Interviewer: What is the target?

Designer: An acyl carrier protein from Sphingomonadales, possibly just one domain of it. The binder is a nanobody.

Interviewer: The target sequence is: MGRLSEAEVEDTVRAVLRDVLAISEDRMAAFGDETELFGALPEFDSLAVAGVLTELEDRLGILIEDDEVDGDMLATFGALTRFAVARVGV

The starting nanobody is: QVQLVETGGGLVQAGGSLRLSCAASGSTSSIIAMGWFRQAPGKEREFVATIIRKDGFTYYADSVKGRFTISRDNGKNMVYLQMHSLKPEDTAIYYCAAVTLRPTSGSNETRYWGQGTQVTVSS

This is the structural model for those sequences.
Amino acid sequence: MGRLSEAEVEDTVRAVLRDVLAISEDRMAAFGDETELFGALPEFDSLAVAGVLTELEDRLGILIEDDEVDGDMLATFGALTRFAVARVGV
Amino acid sequence: QVQLVETGGGLVQAGGSLRLSCAASGSTSSIIAMGWFRQAPGKEREFVATIIRKDGFTYYADSVKGRFTISRDNGKNMVYLQMHSLKPEDTAIYYCAAVTLRPTSGSNETRYWGQGTQVTVSS
Repeated sequence: MGRLSEAEVEDTVRAVLRDVLAISEDRMAAFGDETELFGALPEFDSLAVAGVLTELEDRLGILIEDDEVDGDMLATFGALTRFAVARVGV
Repeated sequence: QVQLVETGGGLVQAGGSLRLSCAASGSTSSIIAMGWFRQAPGKEREFVATIIRKDGFTYYADSVKGRFTISRDNGKNMVYLQMHSLKPEDTAIYYCAAVTLRPTSGSNETRYWGQGTQVTVSS
């Protein structure tokens, strides 16, 4: 698989959140860098954390280590996207 | 494998306080988040609170925000739920939960549950 652009990574993060958390297309379209995720979305509870992260691993072809998972990378759509971009090596 | 044991449940008057504890054992270094869920009679299990293992980030259901506090010990194998201003609506079995990113050795599970501890709030 070739190297993904930052925009492609962002699109993938948006799709993962939509699919795993069952959030409507209209709500997902409104997500931006500042949109709060873990700690703010009722859909994004402790059980959903593993599902979102493993789906990101699968779709982006990256590995997330247990000790990389913290509140900062889960806090906002922008933070999660930047985390993913850094692992893809764009 | 992760094992979780809850303690601290009981009967309390409305407006009172109670502290739940959850001890994790087994493959505890694989845990990325721990938390509490509850189930009242005839209702679906619902999220209460969570804490991220690495940095201690916490998240609460709206129904308990400001009244309940989740915390952990220095070893990160003990998680607590401090409950204040209890209401009859808080009556439920409270379950400790732990989440791993991928299955641990000898298990297909990424979600682990305790047996639950009963909290009863009388009016």

Where is the site?

Designer: It spans the target's helical residues from Ser46 to Glu57, an acidic stretch from Leu63 to Leu74, and loop residues Phe38 and Gly39. Numbering is sequential along each chain, with no antibody scheme. All structures and outcomes here are computed, and none has been measured.

Interviewer: Each step is compared with the current lead, initially the starting nanobody. The binder's CDR2 residue Asp55 hydrogen-bonds to the target's Gly71 backbone and touches Asp70, close to the like charges of Asp70 and Asp72. Does p.Asp55Thr hurt binding?

Designer: Yes, it is predicted to. Threonine removes the charge and keeps the bond, but the binder's Lys54 and Phe57 lose contacts, so the loop may shift.

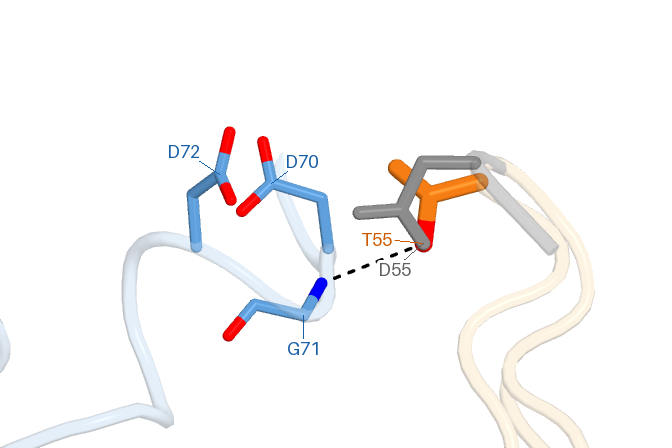
The p.Asp55Thr change by target Asp70, Gly71 and Asp72, with the old side chain gray, the new one orange and target residues blue. Dashes in these pictures mark polar contacts in a single prediction; the discussion ignores those that don't recur across predictions.

Interviewer: Would p.Asp55Glu, at that same spot, make binding worse or better?

Designer: Worse, in the prediction. The longer side chain retains the repulsion and loses the Gly71 bond, probably through a poorer fit.

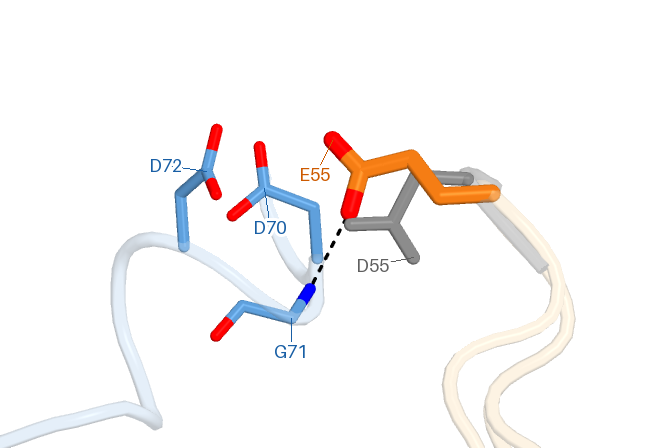
The p.Asp55Glu change beside target Asp70, Gly71 and Asp72.

Interviewer: The binder's Ile52, in CDR2, rests against target Phe38 and Asp70. Is it true that p.Ile52Asp impairs recognition?

Designer: True, and severely, as modelled. No reliable complex emerges. Putting a negative charge between an aromatic ring and another acid is probably costly.

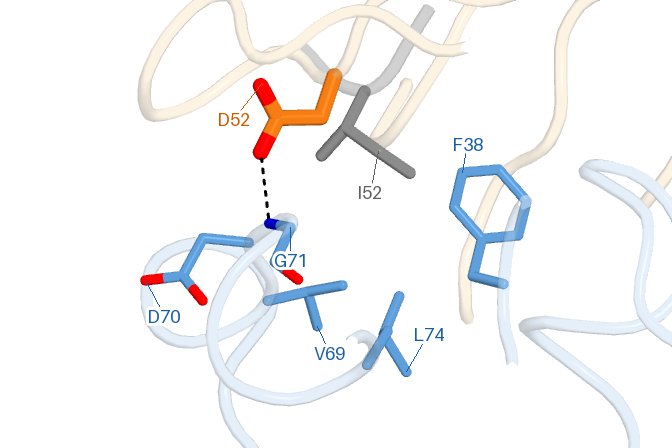
The p.Ile52Asp change near target Phe38 and Asp70.

Interviewer: In CDR3, the binder's Val99 touches target Leu47. How would you characterise p.Val99Tyr?

Designer: Unfavourable: predicted binding suffers. Tyrosine adds a hydrogen bond to target Ser46, but the binder's Tyr59 and Arg111 lose bonds to the target backbone. The ring may be too bulky.

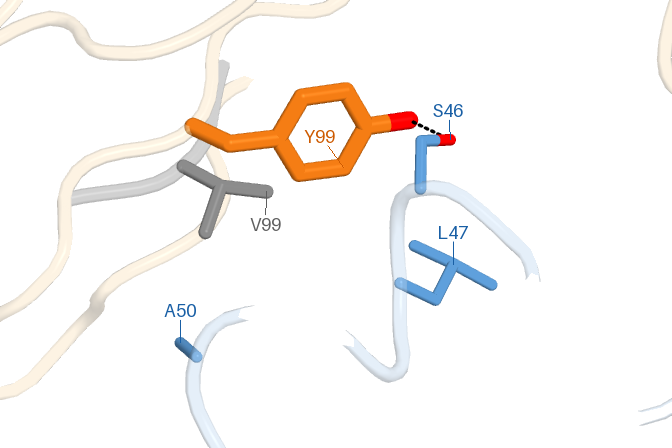
The p.Val99Tyr change near target Ser46, Leu47 and Ala50.

Interviewer: The binder's Thr50, in CDR2, touches target Phe38 and Ser46. Its Arg102, in CDR3, forms a salt bridge with Glu57 and a hydrogen bond to the Ile64 backbone. Is p.Thr50Arg/p.Arg102Phe a gain-of-binding variant?

Designer: No, a large loss is predicted, with no dependable binding arrangement. Arginine may crowd position 50, and phenylalanine cannot form a salt bridge, but this step cannot separate their effects.

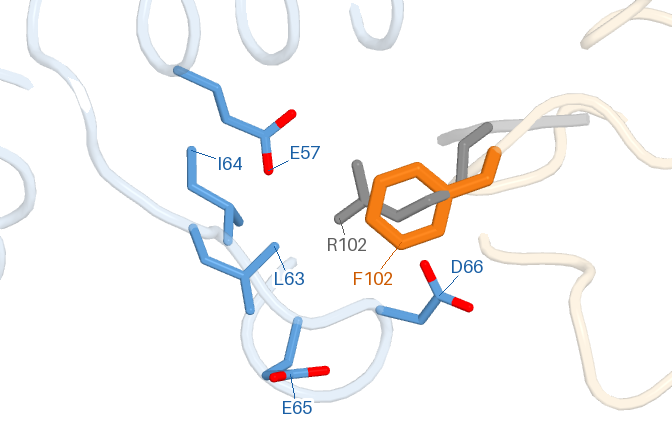
The p.Arg102Phe change, laid onto the earlier design's pose, near target Glu57 and Ile64.

Interviewer: The binder's Ser30, in CDR1, grazes target Asp66. Tell me if p.Ser30Asp compromises binding.

Designer: No, predicted binding is intact. The new acid sits near Asp66, while the binder's Thr50 and Val99 gain contacts. Water may soften the repulsion at this edge.

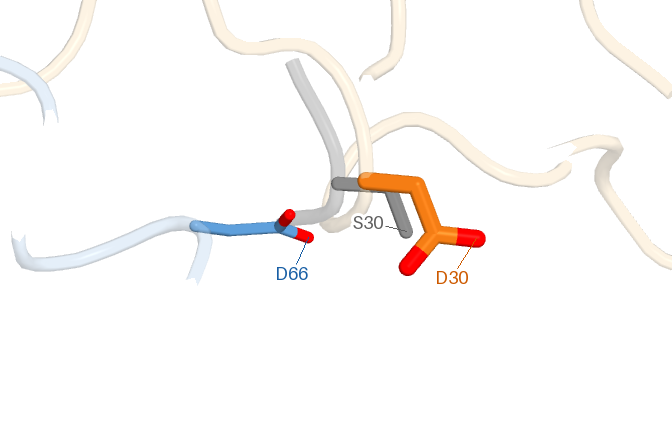
The p.Ser30Asp change beside target Asp66.

Interviewer: Does p.Ser30Glu, replacing that same serine, hurt?

Designer: No, computed binding is essentially unchanged. Glutamate also only brushes Asp66, which suggests a tolerant position. Ser30 stays.

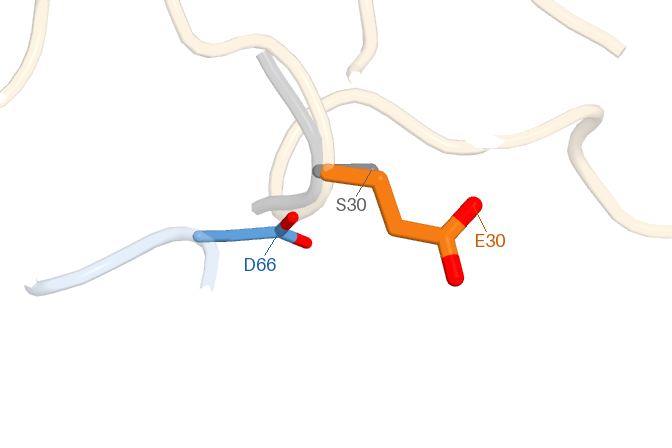
The p.Ser30Glu change beside target Asp66.

Interviewer: Back to the binder's Val99, against target Leu47. Is p.Val99Asn worse or better?

Designer: Worse, by prediction. Asparagine still reaches Leu47, but a polar amide probably suits leucine poorly. Taken with the tyrosine result, that suggests a compact, nonpolar side chain belongs here.

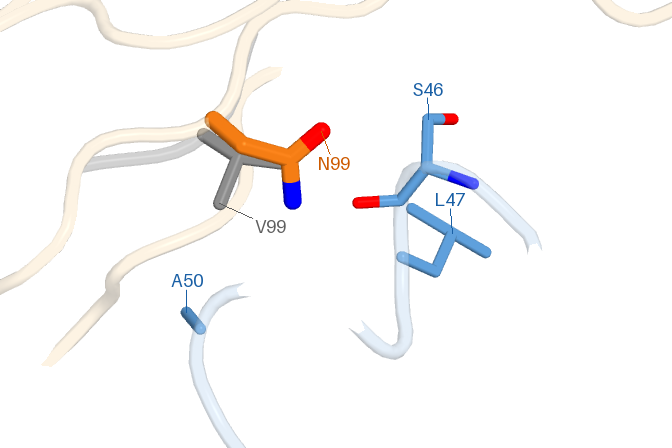
The p.Val99Asn change near target Ser46, Leu47 and Ala50.

Interviewer: Suppose I claim that p.Asp55Tyr/p.Val99Gly, replacing the binder's partners for Gly71 and Leu47, impairs recognition. True?

Designer: True, greatly so in the prediction, which finds no convincing complex. Added bulk at 55, lost packing at 99, or both could be responsible.

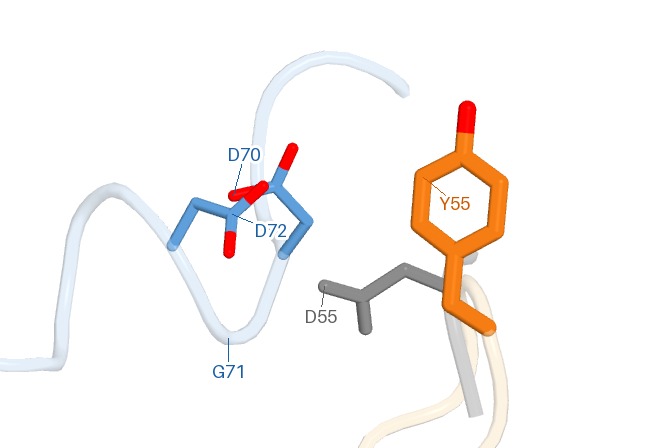
The p.Asp55Tyr change beside target Asp70, Gly71 and Asp72.

Interviewer: The binder's Ile32, in CDR1, lies against target Asp66 and Val69. What is the effect of p.Ile32Leu?

Designer: Neutral: modelled binding is unaltered. Leucine keeps both partners, probably because it is similarly large and nonpolar, though the binder's Tyr59 and Val99 lose contacts. Ile32 stays.

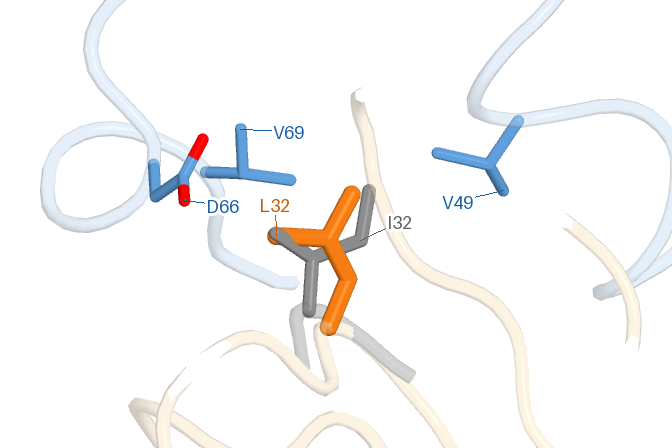
The p.Ile32Leu change near target Asp66 and Val69.

Interviewer: The binder's Arg102 holds target Glu57 and the Ile64 backbone. Should p.Arg102Val count as a gain?

Designer: No, it is expected to lose binding. Valine makes no lasting target contact, so the missing salt bridge and hydrogen bond are the likely cause.

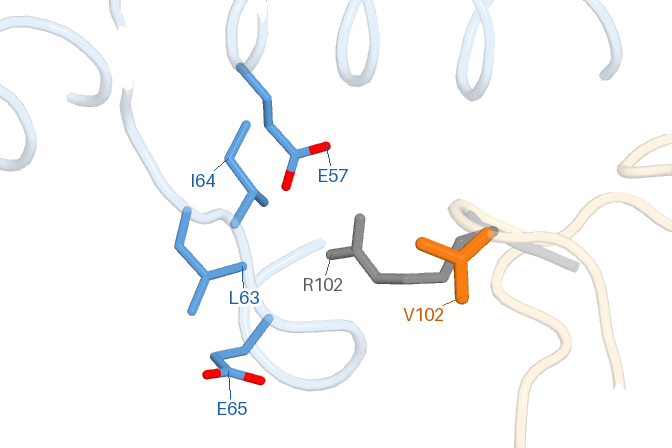
The p.Arg102Val change near target Glu57 and Ile64.

Interviewer: Does p.Asp55Asn compromise binding, where the binder's aspartate bonds to Gly71?

Designer: Yes, predicted binding is compromised. Asparagine keeps the bond and the Asp70 contact without the repulsion, so the contacts don't explain it. Removing an apparent charge clash need not help.

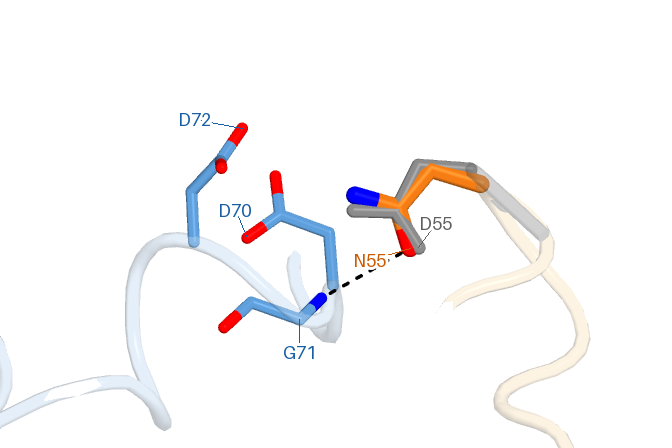
The p.Asp55Asn change beside target Asp70, Gly71 and Asp72.

Interviewer: The binder's Ala33, in CDR1, has no consistent target contact. Does p.Ala33Leu hurt?

Designer: No, it is predicted to help. Leucine reaches target Ser46 and Val49, probably filling space that alanine leaves empty, although the binder's Phe47, Lys54 and Tyr59 lose contacts. This becomes the current lead.

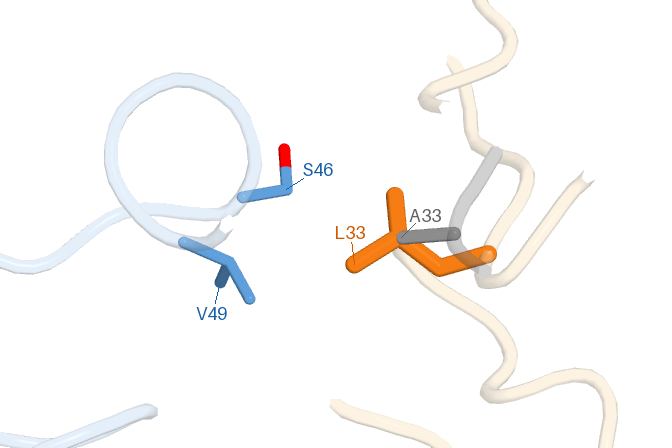
The p.Ala33Leu change beside target Ser46 and Val49.

Interviewer: The binder's Arg111, in CDR3, touches target Leu47 and hydrogen-bonds to its backbone. Would p.Arg111Ala be worse or better?

Designer: Better, as computed. Alanine only skims Leu47, but the neighbouring Thr110 now meets target Ala50. Removing the long side chain may let the loop settle against the helix. The current lead now carries this change and Leu33.

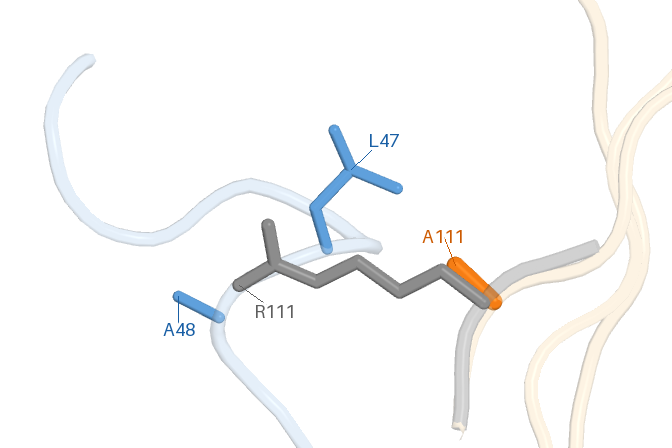
The p.Arg111Ala change near target Leu47 and Ala48.

Interviewer: The binder's Leu101, in CDR3, nestles among target Leu53, Thr54, Ile64 and Asp66. Is it true that p.Leu101Pro impairs recognition?

Designer: True, the predicted damage is large. Proline touches only Ala50, and a new salt bridge from the binder's Lys54 to Asp70 doesn't compensate. It probably leaves a largely hydrophobic patch uncovered and may distort the loop.

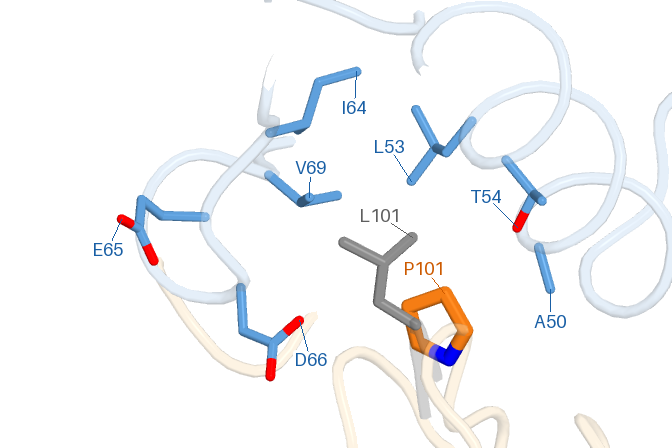
The p.Leu101Pro change near target Ala50, Leu53, Thr54 and Ile64.

Interviewer: How would you characterise p.Leu101Met/p.Arg102Thr, which alters that leucine and the arginine paired with Glu57?

Designer: Strongly unfavourable in the prediction. Methionine retains only Leu53, and threonine has no stable partner. Both losses probably matter, though their shares are unknown.

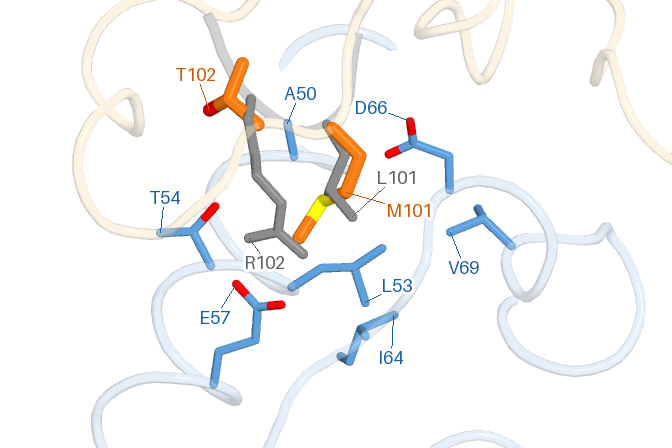
The p.Leu101Met/p.Arg102Thr changes near target Leu53, Glu57 and Ile64.

Interviewer: In CDR2, the binder's Ile52 touches target Phe38 and Asp70, and its Phe57 touches Gly71. Is p.Ile52Leu/p.Phe57Ser a gain?

Designer: Yes, it gains predicted binding, and both changes join the current lead. Leucine keeps Asp70, serine just brushes Gly71, and positions 50 and 52 both lose Phe38. These contacts don't explain the gain, and neither change can be credited alone.

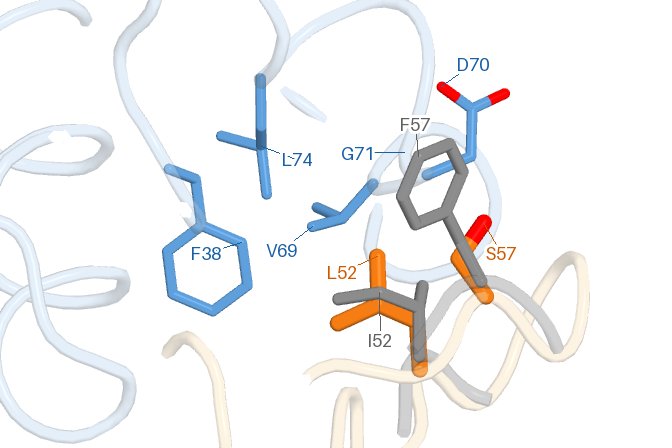
The p.Ile52Leu/p.Phe57Ser changes near target Phe38, Asp70 and Gly71.

Interviewer: The binder's Ile32 still meets target Asp66 and Val69. Tell me if p.Ile32Thr compromises binding.

Designer: Yes, as modelled. Threonine keeps only Val69, and the binder's Leu101 trades Thr54 for Val69, while Lys54 gains contacts. Since leucine is tolerated here, threonine is probably too small or too polar.

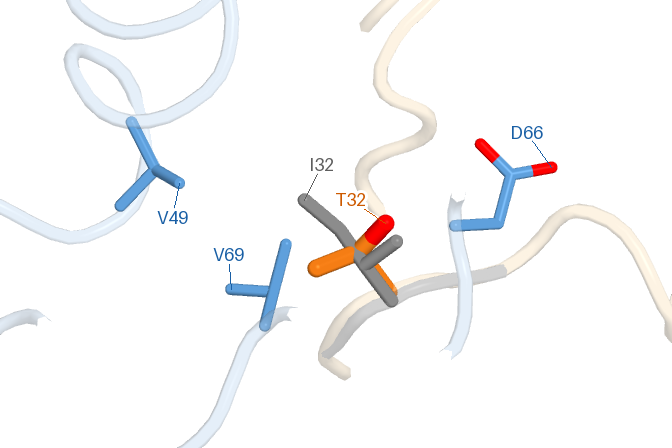
The p.Ile32Thr change near target Asp66 and Val69.

Interviewer: The binder's Ser29, in CDR1, makes glancing contact with target Asp66. Does p.Ser29Tyr hurt?

Designer: No, predicted binding is about the same. Tyrosine is just as marginal a contact, so the ring probably points away. Ser29 stays.

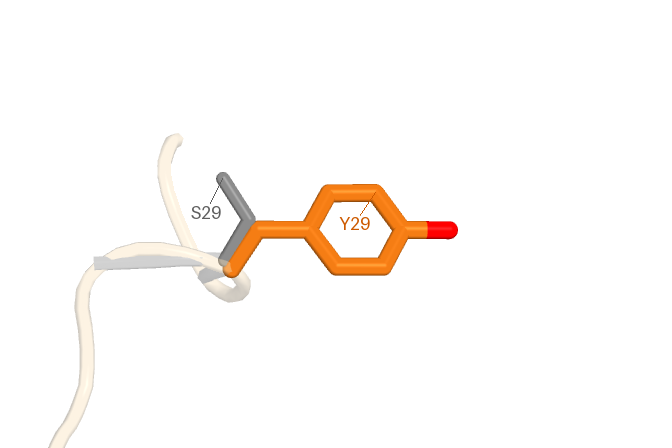
The p.Ser29Tyr change, with no target residue close enough to be drawn.

Interviewer: Which design is best overall?

Designer: The one carrying p.Ala33Leu/p.Ile52Leu/p.Phe57Ser/p.Arg111Ala. It is predicted to bind far better than the start, with a confidently modelled interface.

Its sequence is: QVQLVETGGGLVQAGGSLRLSCAASGSTSSIILMGWFRQAPGKEREFVATILRKDGSTYYADSVKGRFTISRDNGKNMVYLQMHSLKPEDTAIYYCAAVTLRPTSGSNETAYWGQGTQVTVSS

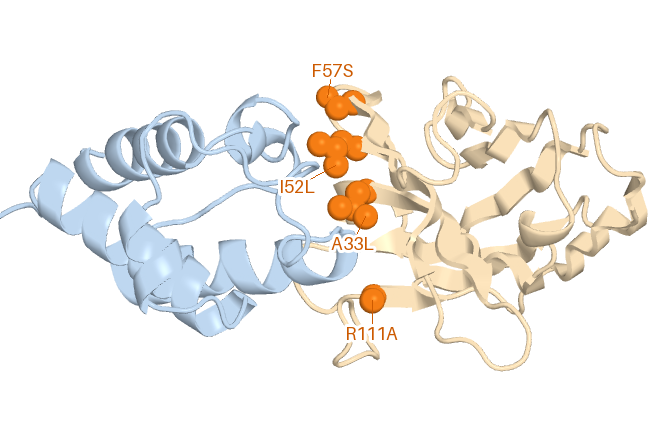
The whole final complex, with the target pale blue, the binder pale orange and side chains that differ from the start as orange spheres.

Interviewer: What does this target want from a binder?

Designer: The predictions favour hydrophobic cover for its helical face. That means the binder's Leu101 against target Leu53, Thr54 and Ile64, Leu33 against Ser46 and Val49, and isoleucine or leucine at 32 against Asp66 and Val69. The binder's framework residues Phe37 and Trp113 meet target Leu47, and its Tyr59 meets Phe38 and Gly39, though none of these is varied here.

They also favour Arg102 for target Glu57 and the Ile64 backbone, and Asp55 for the Gly71 backbone despite the nearby acids. Elsewhere in the binder, they prefer valine at 99, alanine over arginine at 111, and Leu52 together with Ser57. Positions 29 and 30 look tolerant.

On these predictions, avoid an acid at 52, proline at 101, a small polar residue at 32, bulky or polar residues at 99, and any change that gives up the salt bridge at 102.